Designing a minibinder for an SRPBCC family protein from Myxococcia

Target sequence: MEITISENFQVSADSIWNLLRDFGGLLKWNSGSIESVTVDGEGLGAVRTIGLPGGAILQEKLEAFDDSGRSFSYSFTGKLLLPFENYLATMTVIPTEEESCKVRWESTFDPGPLSEAQAKETIEGVYRSGLSDLRKAAEG

Starting binder: EEARRRAAAALFYKLIEVAQELQELVAQGMDPDEAVEKVFKEFEKNNDPEFKEIIKLVLEYLKKRFEAAQ

Here is the predicted structure of the unmutated complex.
């Protein structure tokens, strides 16, 4: 199944991209649900390890990076099996005016045991919550 | 809507937590059926009952995935 969320921001595309392009810098913008981030490696194939409340961890691998196109893609990786199988997400920053842009956050995955409606609500909630945090960090 | 968005994000992170707990118990040699019951029982003590059905579905799904990997 596929998810796509887009939101408009009243800051330049470069302002947003400077926050997103640092793969290990997730705490600078997506701080509301995340306690720690470490990164292993550099560039494609780098893995960020995200510490969550309660001691759980999520590992994400950088699968694609296009600095001039202001886009990157990531997957879930590591030993932990998750619902949302074959998860691949892409964030893209699209300039609209000099001091405005659109951020698009999209993914493809198999919902596993969840209905498409349940999976859609869950993943869109994560994306909208993350974009709310991004707005606070960038416009704030 | 904002409360619903936050609940959906919280569910995602809870799914990761229960998946990790289940995998750790099974990796330590616990019977997969017993591990699901243990993780689900702990979830019930501390969490909103609204998520019970989803968490149960995911735990049973992951159990089957671990069994298939054996």
């Amino acid at each position: 199944m596929e998810i796509t969320i887009s939101e408009n921001f009243q800051v330049s595309a470069d302002s947003i991209w400077n926050l997103l392009r640092d793969f290990g810098g997730l705490l600078k913008w997506n701080s509301g649900s995340i306690e720690s981030v470490t990164v292993d490696g550099e560039g494609l194939g780098a893995v960020r390890t995200i510490g969550l409340p309660g001691g759980a961890i999520l590992q994400e691998k950088l699968e694609a990076f296009d600095d001039s196109g202001r886009s990157f893609s990531y997957s879930f990786t590591g030993k932990l099996l998750l619902p949302f199988e074959n998860y691949l997400a892409t964030m893209t920053v699209i300039p609209t005016e000099e001091e405005s842009c659109k951020v698009r956050w999209e993914s493809t995955f198999d919902p596993g045991p969840l209905s498409e409606a349940q999976a859609k609500e869950t993943i869109e909630g994560v994306y909208r919550s993350g974009l709310s945090d991004l707005r606070k960090a960038a416009e704030g | 809507e904002e409360a619903r968005r936050r609940a959906a994000a919280a569910l995602f992170y809870k799914l990761i937590e229960v998946a990790q707990e289940l995998q750790e118990l099974v990796a330590q040699g616990m019977d997969p059926d017993e591990a699901v019951e243990k993780v689900f029982k702990e979830f019930e003590k501390n969490n909103d009952p609204e998520f019970k059905e989803i968490i149960k579905l995911v735990l049973e799904y992951l159990k089957k995935r671990f069994e298939a990997a054996q």

Every structure and outcome here is a model's prediction, and nothing was measured.

What should we expect from giving the binder asparagine in place of Gln20, phenylalanine in place of Leu57, isoleucine in place of Val58 and methionine in place of Leu62? Gln20, in the first helix, touches the target's Ala56, Ile57 and Leu80; Leu62, in the third, rests on target Leu81 and Leu82. Binding is likely impaired. Asn20 keeps its partners, but Met62 only grazes the target, so looser packing may be responsible. The starting design remains the running best, which only an improvement replaces.

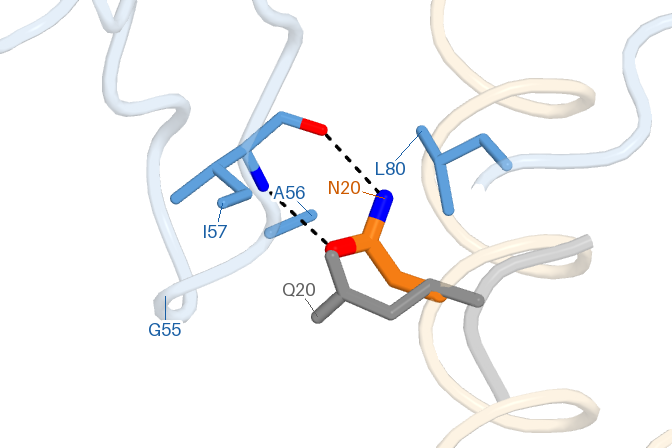
Asparagine (orange) in place of Gln20 (gray), beside target Ala56, Ile57 and Leu80 (blue). Here and below, any dashes link polar atoms that lie close in one sampled model; a bond that most other predictions lack is treated as absent in the text.

Do glutamine in place of Arg5, valine in place of Tyr13, tryptophan in place of Glu17 and phenylalanine in place of Leu57 undermine the running best? Arg5 lies against target Gly125, Arg128 and Ser129, and Tyr13 against target Ser33 and Leu52. No, the variant is predicted to keep pace. Gln5 holds only target Arg128 and Val13 makes little contact, suggesting that neither original residue is indispensable.

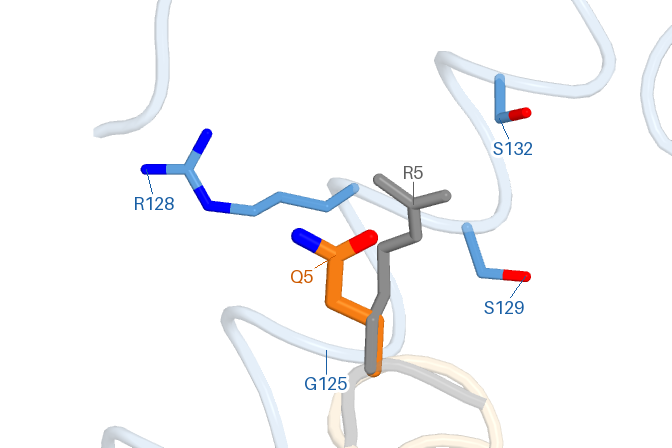
Glutamine in place of Arg5, near target Gly125, Arg128 and Ser129.

Is strength sacrificed with aspartate in place of Glu17, asparagine in place of Gln23, isoleucine in place of Val58 and methionine in place of Arg65? Gln23 hydrogen-bonds to the target's backbone at Lys79 and Leu81, and Arg65 forms a salt bridge with target Glu85. Yes, predicted strength falls sharply. The shorter Asn23 loses those hydrogen bonds and neutral Met65 loses the bridge, which together may explain the drop.

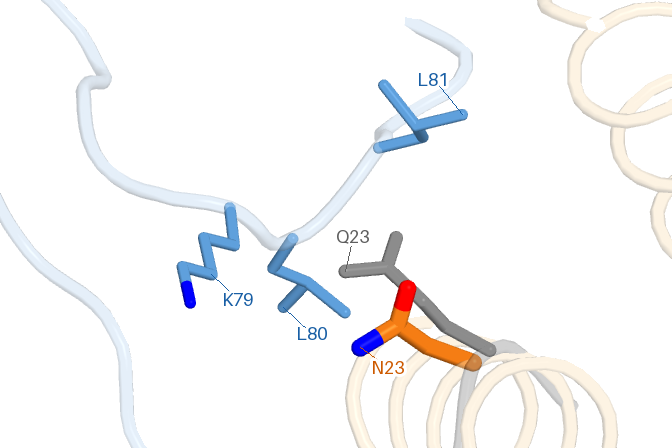
Asparagine in place of Gln23, near target Lys79, Leu80 and Leu81.

Do methionine in place of Tyr13, asparagine in place of Gln20, aspartate in place of Leu62 and methionine in place of Arg65 reduce binding? Leu62 covers the target's Leu81 and Leu82, while Arg65 pairs with its Glu85. Yes, modelled binding is reduced. Met13 and Asn20 preserve their contacts, but the bridge goes and Asp62 hardly reaches the leucines, probably poor company for a charge.

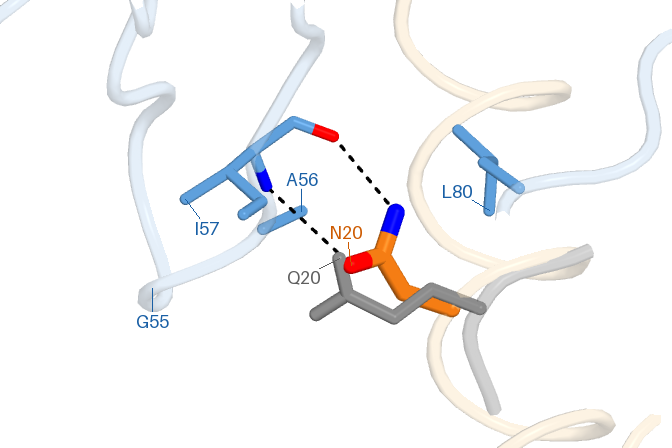
Asparagine in place of Gln20, near target Ala56, Ile57 and Leu80.

Does affinity fall with histidine in place of Arg5, isoleucine in place of Ala19, isoleucine in place of Val58 and aspartate in place of Phe66? Ala19 skims the target's loop from Leu80 to Leu82, and Phe66 leans on target Leu81. Yes, computed affinity seems to decrease. Ile19 packs against that loop, but Asp66 loses steady contact, perhaps costing more than is gained.

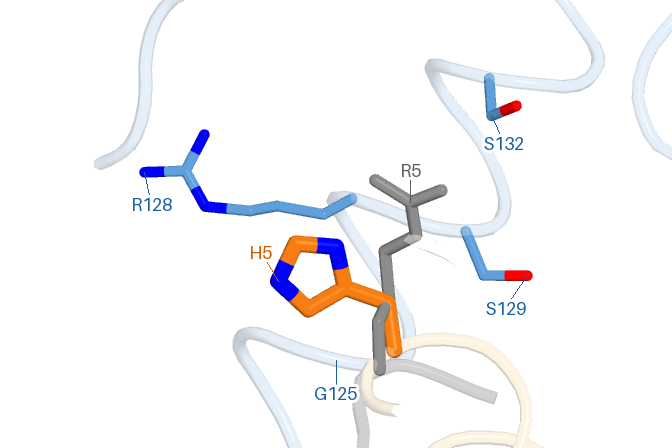
Histidine in place of Arg5, near target Gly125, Arg128 and Ser129.

Can you tell me whether affinity improves with methionine in place of Arg5, aspartate in place of Ile16, methionine in place of Ile54 and alanine in place of Leu62? Ile16 sits among the target's Leu52, Leu58 and Leu82, and Leu62 adjoins its Leu81 and Leu82. No, predicted affinity drops steeply, and the binder cannot be placed with confidence. There are no reliable contacts to read, though burying aspartate among leucines is a plausible cause.

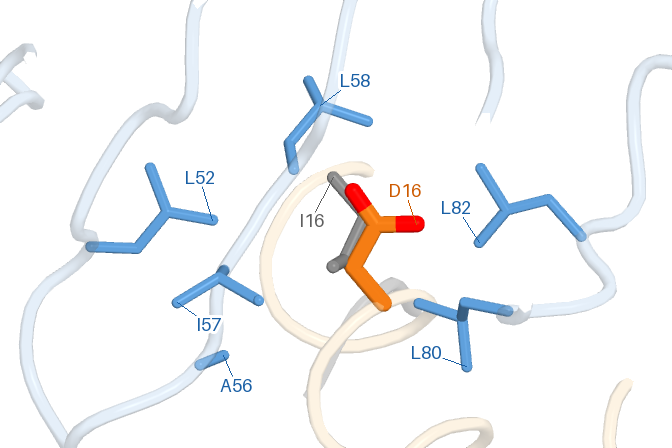
Aspartate in place of Ile16, with the variant laid onto the earlier pose, near target Leu52, Leu58 and Leu82.

What follows from serine in place of Arg5, leucine in place of Ala9, arginine in place of Leu15 and leucine in place of Gln20? Leu15 touches the target's Phe84, and Gln20 hydrogen-bonds to the backbone of its Ile57. Binding is likely much impaired. Leu20 cannot make that bond, and Arg15 brings charge against target Pro83 and Phe84. The binder's Phe12 also loses target Leu58 and Phe76, hinting at a disturbed hydrophobic core.

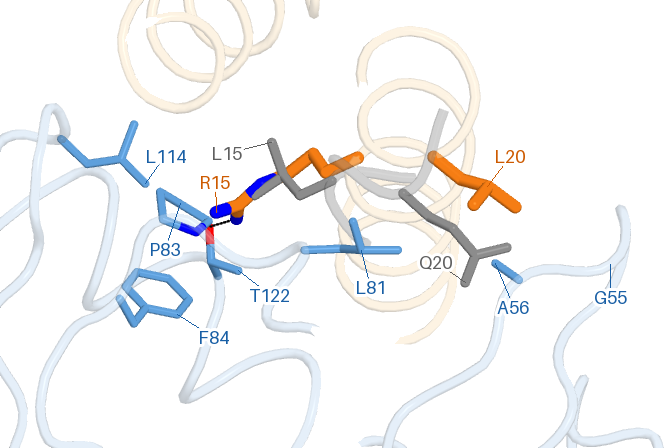
Leucine in place of Gln20 and arginine in place of Leu15, near target Ala56, Leu81, Pro83 and Phe84.

Do arginine in place of Ala9, threonine in place of Ala19, methionine in place of Gln20 and phenylalanine in place of Leu62 undermine the running best? Ala9 touches target Val126, Gln20 bonds to target Ile57, and Leu62 meets target Leu81 and Leu82. No, they are predicted to build on it, and all are carried forward. Arg9 forms a salt bridge with target Asp133, and Phe62 extends the packing to target Pro83. Either could outweigh the hydrogen bond Met20 gives up, but the credit cannot be divided.

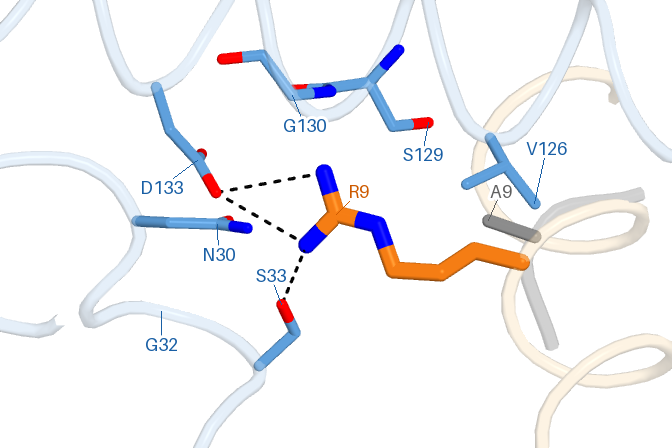
Arginine in place of Ala9, near target Val126, Ser129 and Asp133.

Does aspartate in place of Arg5, alone, sacrifice strength? Arg5 lies against the target's Arg128, with a backbone hydrogen bond to its Ser129. No, predicted strength improves, and this becomes the running best. Asp5 keeps the bond and forms a salt bridge with target Arg128. Attraction presumably replaces repulsion between like charges.

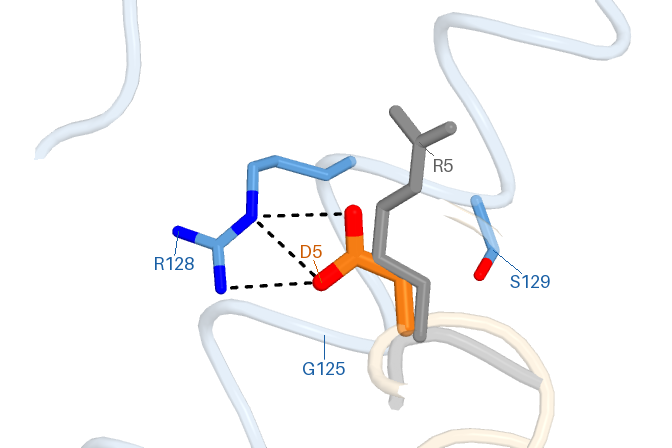
Aspartate in place of Arg5, near target Gly125, Arg128 and Ser129.

Is binding reduced by leucine in place of Arg9, lysine in place of Tyr13, methionine in place of Glu53 and methionine in place of Ile54? Arg9 now engages the target's Asn30, Val126, Ser129 and Asp133, and Tyr13 its Ser33 and Leu52. Yes, binding is expected to weaken. Leu9 retains only target Val126, and Lys13 only target Ser33. Losing the arginine's polar bonds is a likely contributor.

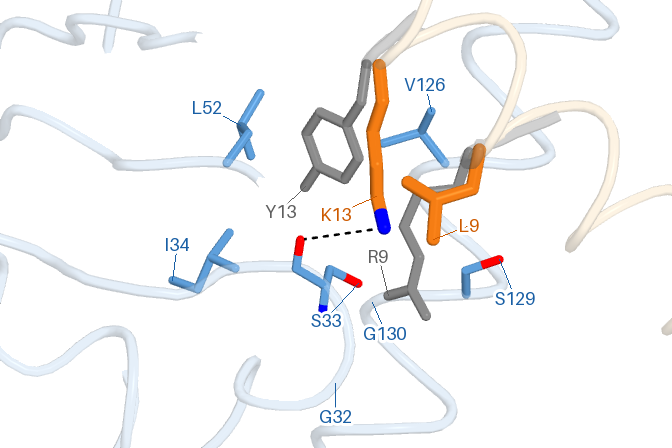
Leucine in place of Arg9 and lysine in place of Tyr13, near target Ser33, Leu52 and Val126.

Does affinity fall with lysine in place of Arg9, methionine in place of Glu17, asparagine in place of Ile54 and leucine in place of Arg65? The binder's arginines pair with target Asp133 and Glu85, respectively. Yes, modelled affinity seems to decrease. Both bridges vanish, with Lys9 bonding to target Ser33 instead. Positive charge alone may not replace arginine's reach and branched tip.

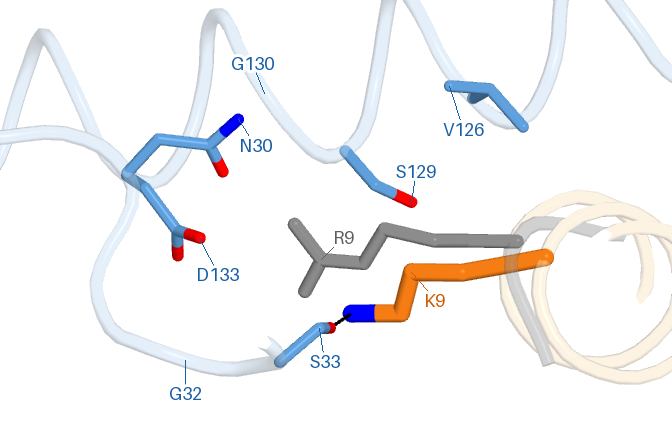
Lysine in place of Arg9, near target Asn30, Ser33 and Asp133.

Would you say methionine in place of Leu15 improves affinity? Leu15 currently rests on the target's Leu82. No, predicted affinity is steady, so leucine stays. Met15 adds target Pro83 and Phe84, while the binder's Leu57 and Val58 lose packing, so the effects may cancel.

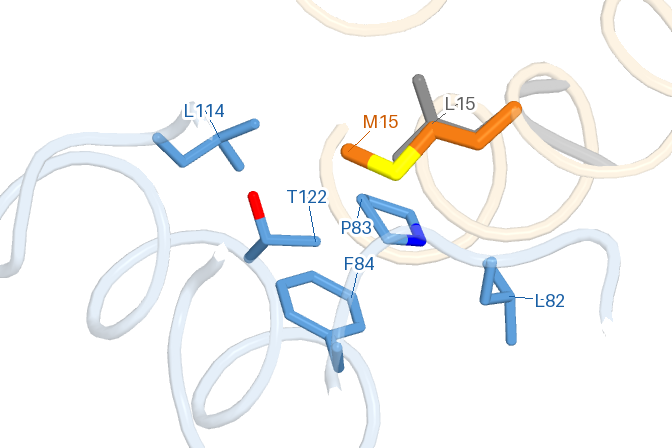
Methionine in place of Leu15, near target Leu82, Pro83 and Phe84.

What do you expect from leucine in place of Asp5, methionine in place of Phe12, valine in place of Met20 and glycine in place of Gln23? Asp5 pairs with target Arg128, and Phe12 fills a pocket lined by target Leu58, Phe76, Leu82, Phe84, Thr122, Ile123 and Val126. Binding is likely far weaker. The bridge disappears, Val20 loses steady contact, and Met12 keeps only target Leu82, Phe84 and Val126. A flexible chain probably fills this pocket less well than a ring.

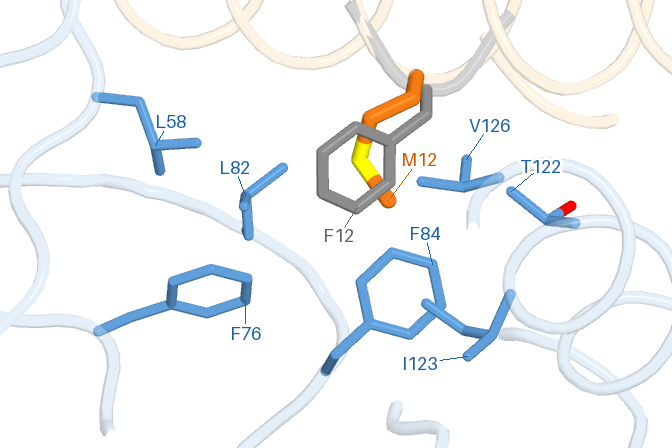
Methionine in place of Phe12, near target Leu58, Phe76, Phe84 and Val126.

Do tyrosine in place of Arg6, threonine in place of Tyr13, asparagine in place of Leu15 and histidine in place of Phe62 undermine the running best? Leu15 touches target Leu82, and Phe62 covers target Leu81 through Pro83. Yes, the prediction is that they badly undermine it. Asn15 and His62 merely brush that loop, whose greasy surface probably suits polar side chains poorly.

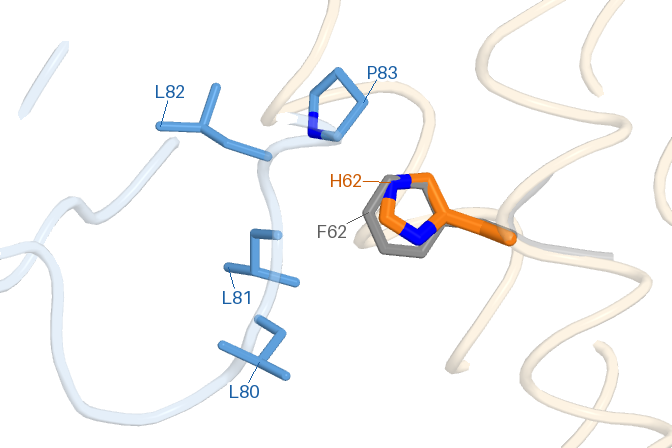
Histidine in place of Phe62, near target Leu81, Leu82 and Pro83.

Is strength sacrificed with phenylalanine in place of Leu15, threonine in place of Ile16, valine in place of Thr19 and leucine in place of Arg65? Leu15 and Ile16 sit against target leucines, Thr19 bonds to the backbone of target Leu81, and Arg65 pairs with target Glu85. No, computed strength is preserved, without a gain to carry forward. Phe15 spreads onto target Pro83, Phe84 and Leu114, perhaps offsetting the lost polar bonds, while Thr16 keeps most of its packing.

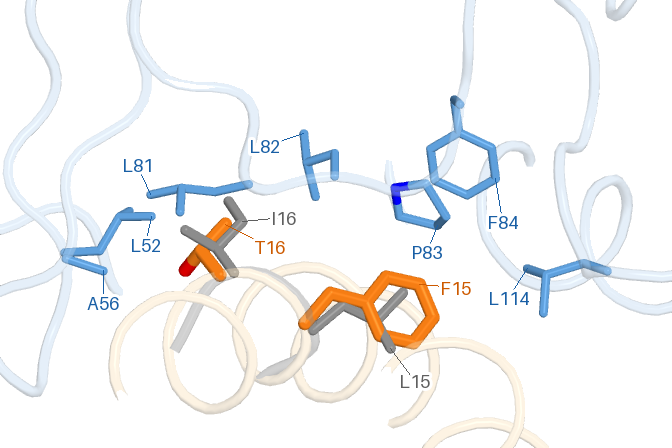
Threonine in place of Ile16 and phenylalanine in place of Leu15, near target Leu52, Leu82 and Phe84.

Do leucine in place of Arg4, lysine in place of Asp5, leucine in place of Met20 and isoleucine in place of Gln23 reduce binding? Arg4 grazes the target's Glu121, Asp5 pairs with its Arg128, and Gln23 touches its Lys79. Yes, predicted binding is greatly reduced. Ile23 makes little contact, and Lys5 puts positive charge back beside target Arg128, probably restoring the repulsion.

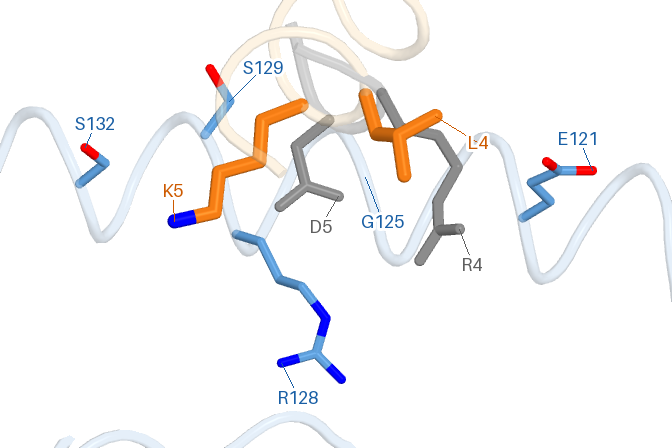
Lysine in place of Asp5 and leucine in place of Arg4, near target Glu121 and Arg128.

Does lysine in place of Gln23 reduce affinity? The glutamine now packs only against the target's Lys79. No, expected affinity seems steady, and glutamine stays. Lys23 makes only glancing contact, suggesting that this position contributes little in the running best.

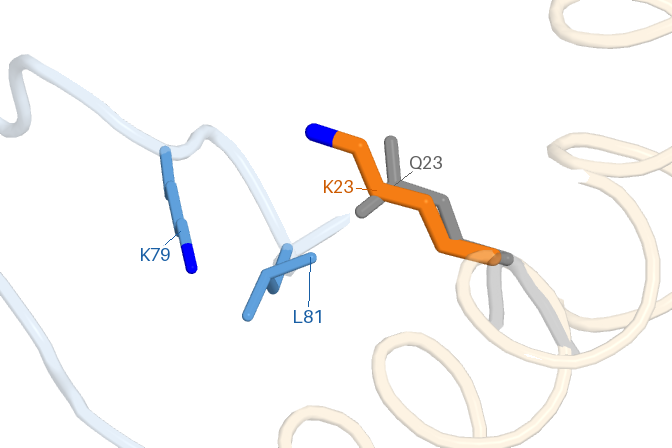
Lysine in place of Gln23, near target Lys79 and Leu81.

Can you tell me whether asparagine in place of Phe12, threonine in place of Tyr13, leucine in place of Glu17 and serine in place of Leu57 improve affinity? Phe12 occupies the hydrophobic pocket, and Leu57 touches target Leu114. No, modelled affinity drops. Small, polar Asn12 reaches only target Leu82 and Val126, and Leu17's new packing on target Gly54 and Ala56 apparently cannot compensate.

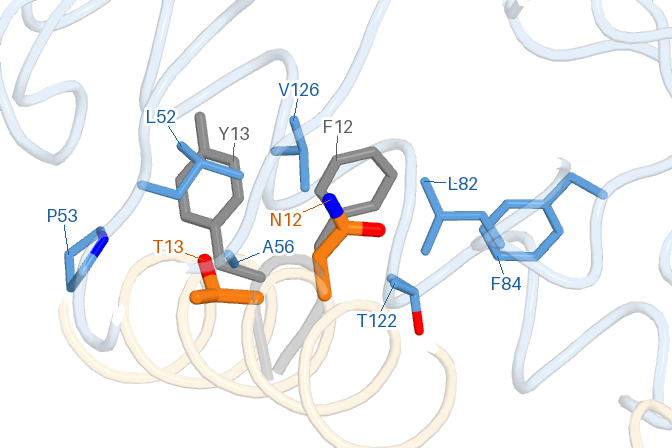
Asparagine in place of Phe12 and threonine in place of Tyr13, near target Leu52, Leu82 and Val126.

What should come of tyrosine in place of Arg9, isoleucine in place of Leu11, glutamine in place of Leu15 and isoleucine in place of Leu57? Arg9 bonds to target Asn30 and Asp133, and Leu15 rests on target Leu82. Binding is likely impaired. Tyr9 keeps the hydrogen bond but not the salt bridge, although the binder's Arg6 takes over target Asp133. Polar Gln15 may also cost something; the contacts do not settle it.

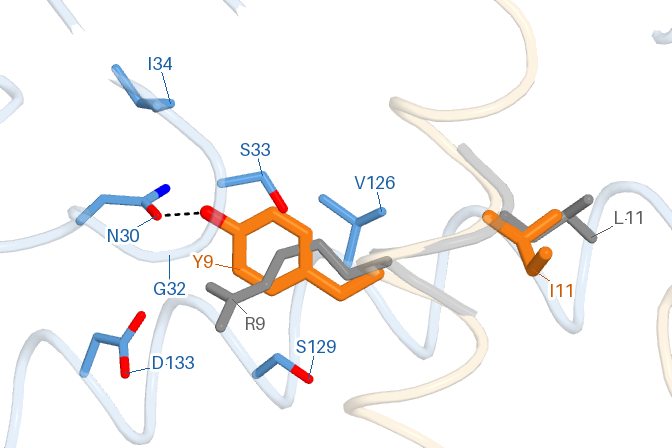
Tyrosine in place of Arg9 and isoleucine in place of Leu11, near target Asn30, Val126 and Asp133.

The best design overall, with a confidently predicted interface, carries Asp5, Arg9, Thr19, Met20 and Phe62: EEARDRAARALFYKLIEVTMELQELVAQGMDPDEAVEKVFKEFEKNNDPEFKEIIKLVLEYFKKRFEAAQ

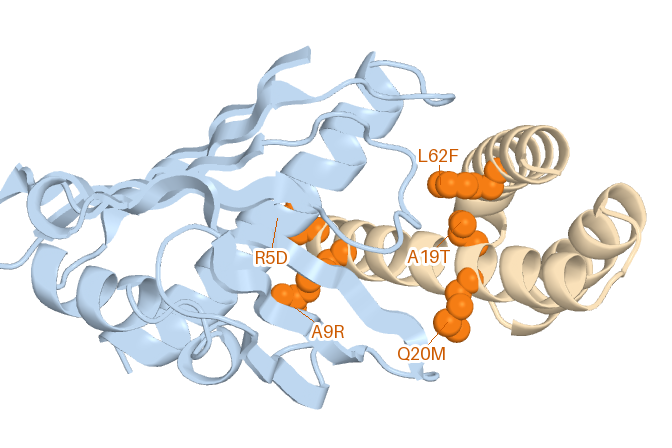
The final complex, with the target pale blue, the binder pale orange and side chains that differ from the start as orange spheres.

What, then, does this target want? The predictions favor a hydrophobic center: phenylalanine at binder position 12 in the pocket around target Phe76 and Phe84, a nonpolar residue at 15, an uncharged one at 16, and phenylalanine at 62 over target Leu81 through Pro83. At the edge they favor complementary charges, with aspartate at binder position 5 facing target Arg128 and arginine at 9 reaching target Asp133. Only the aspartate's benefit was shown in isolation. Binder positions 13, 23 and 65 tolerate some substitutions.

The predictions argue against positive charge at binder position 5, giving up the ring at 12, polar or charged residues at 15 and 62, and aspartate at 16, though these warnings rest largely on variants with several changes at once.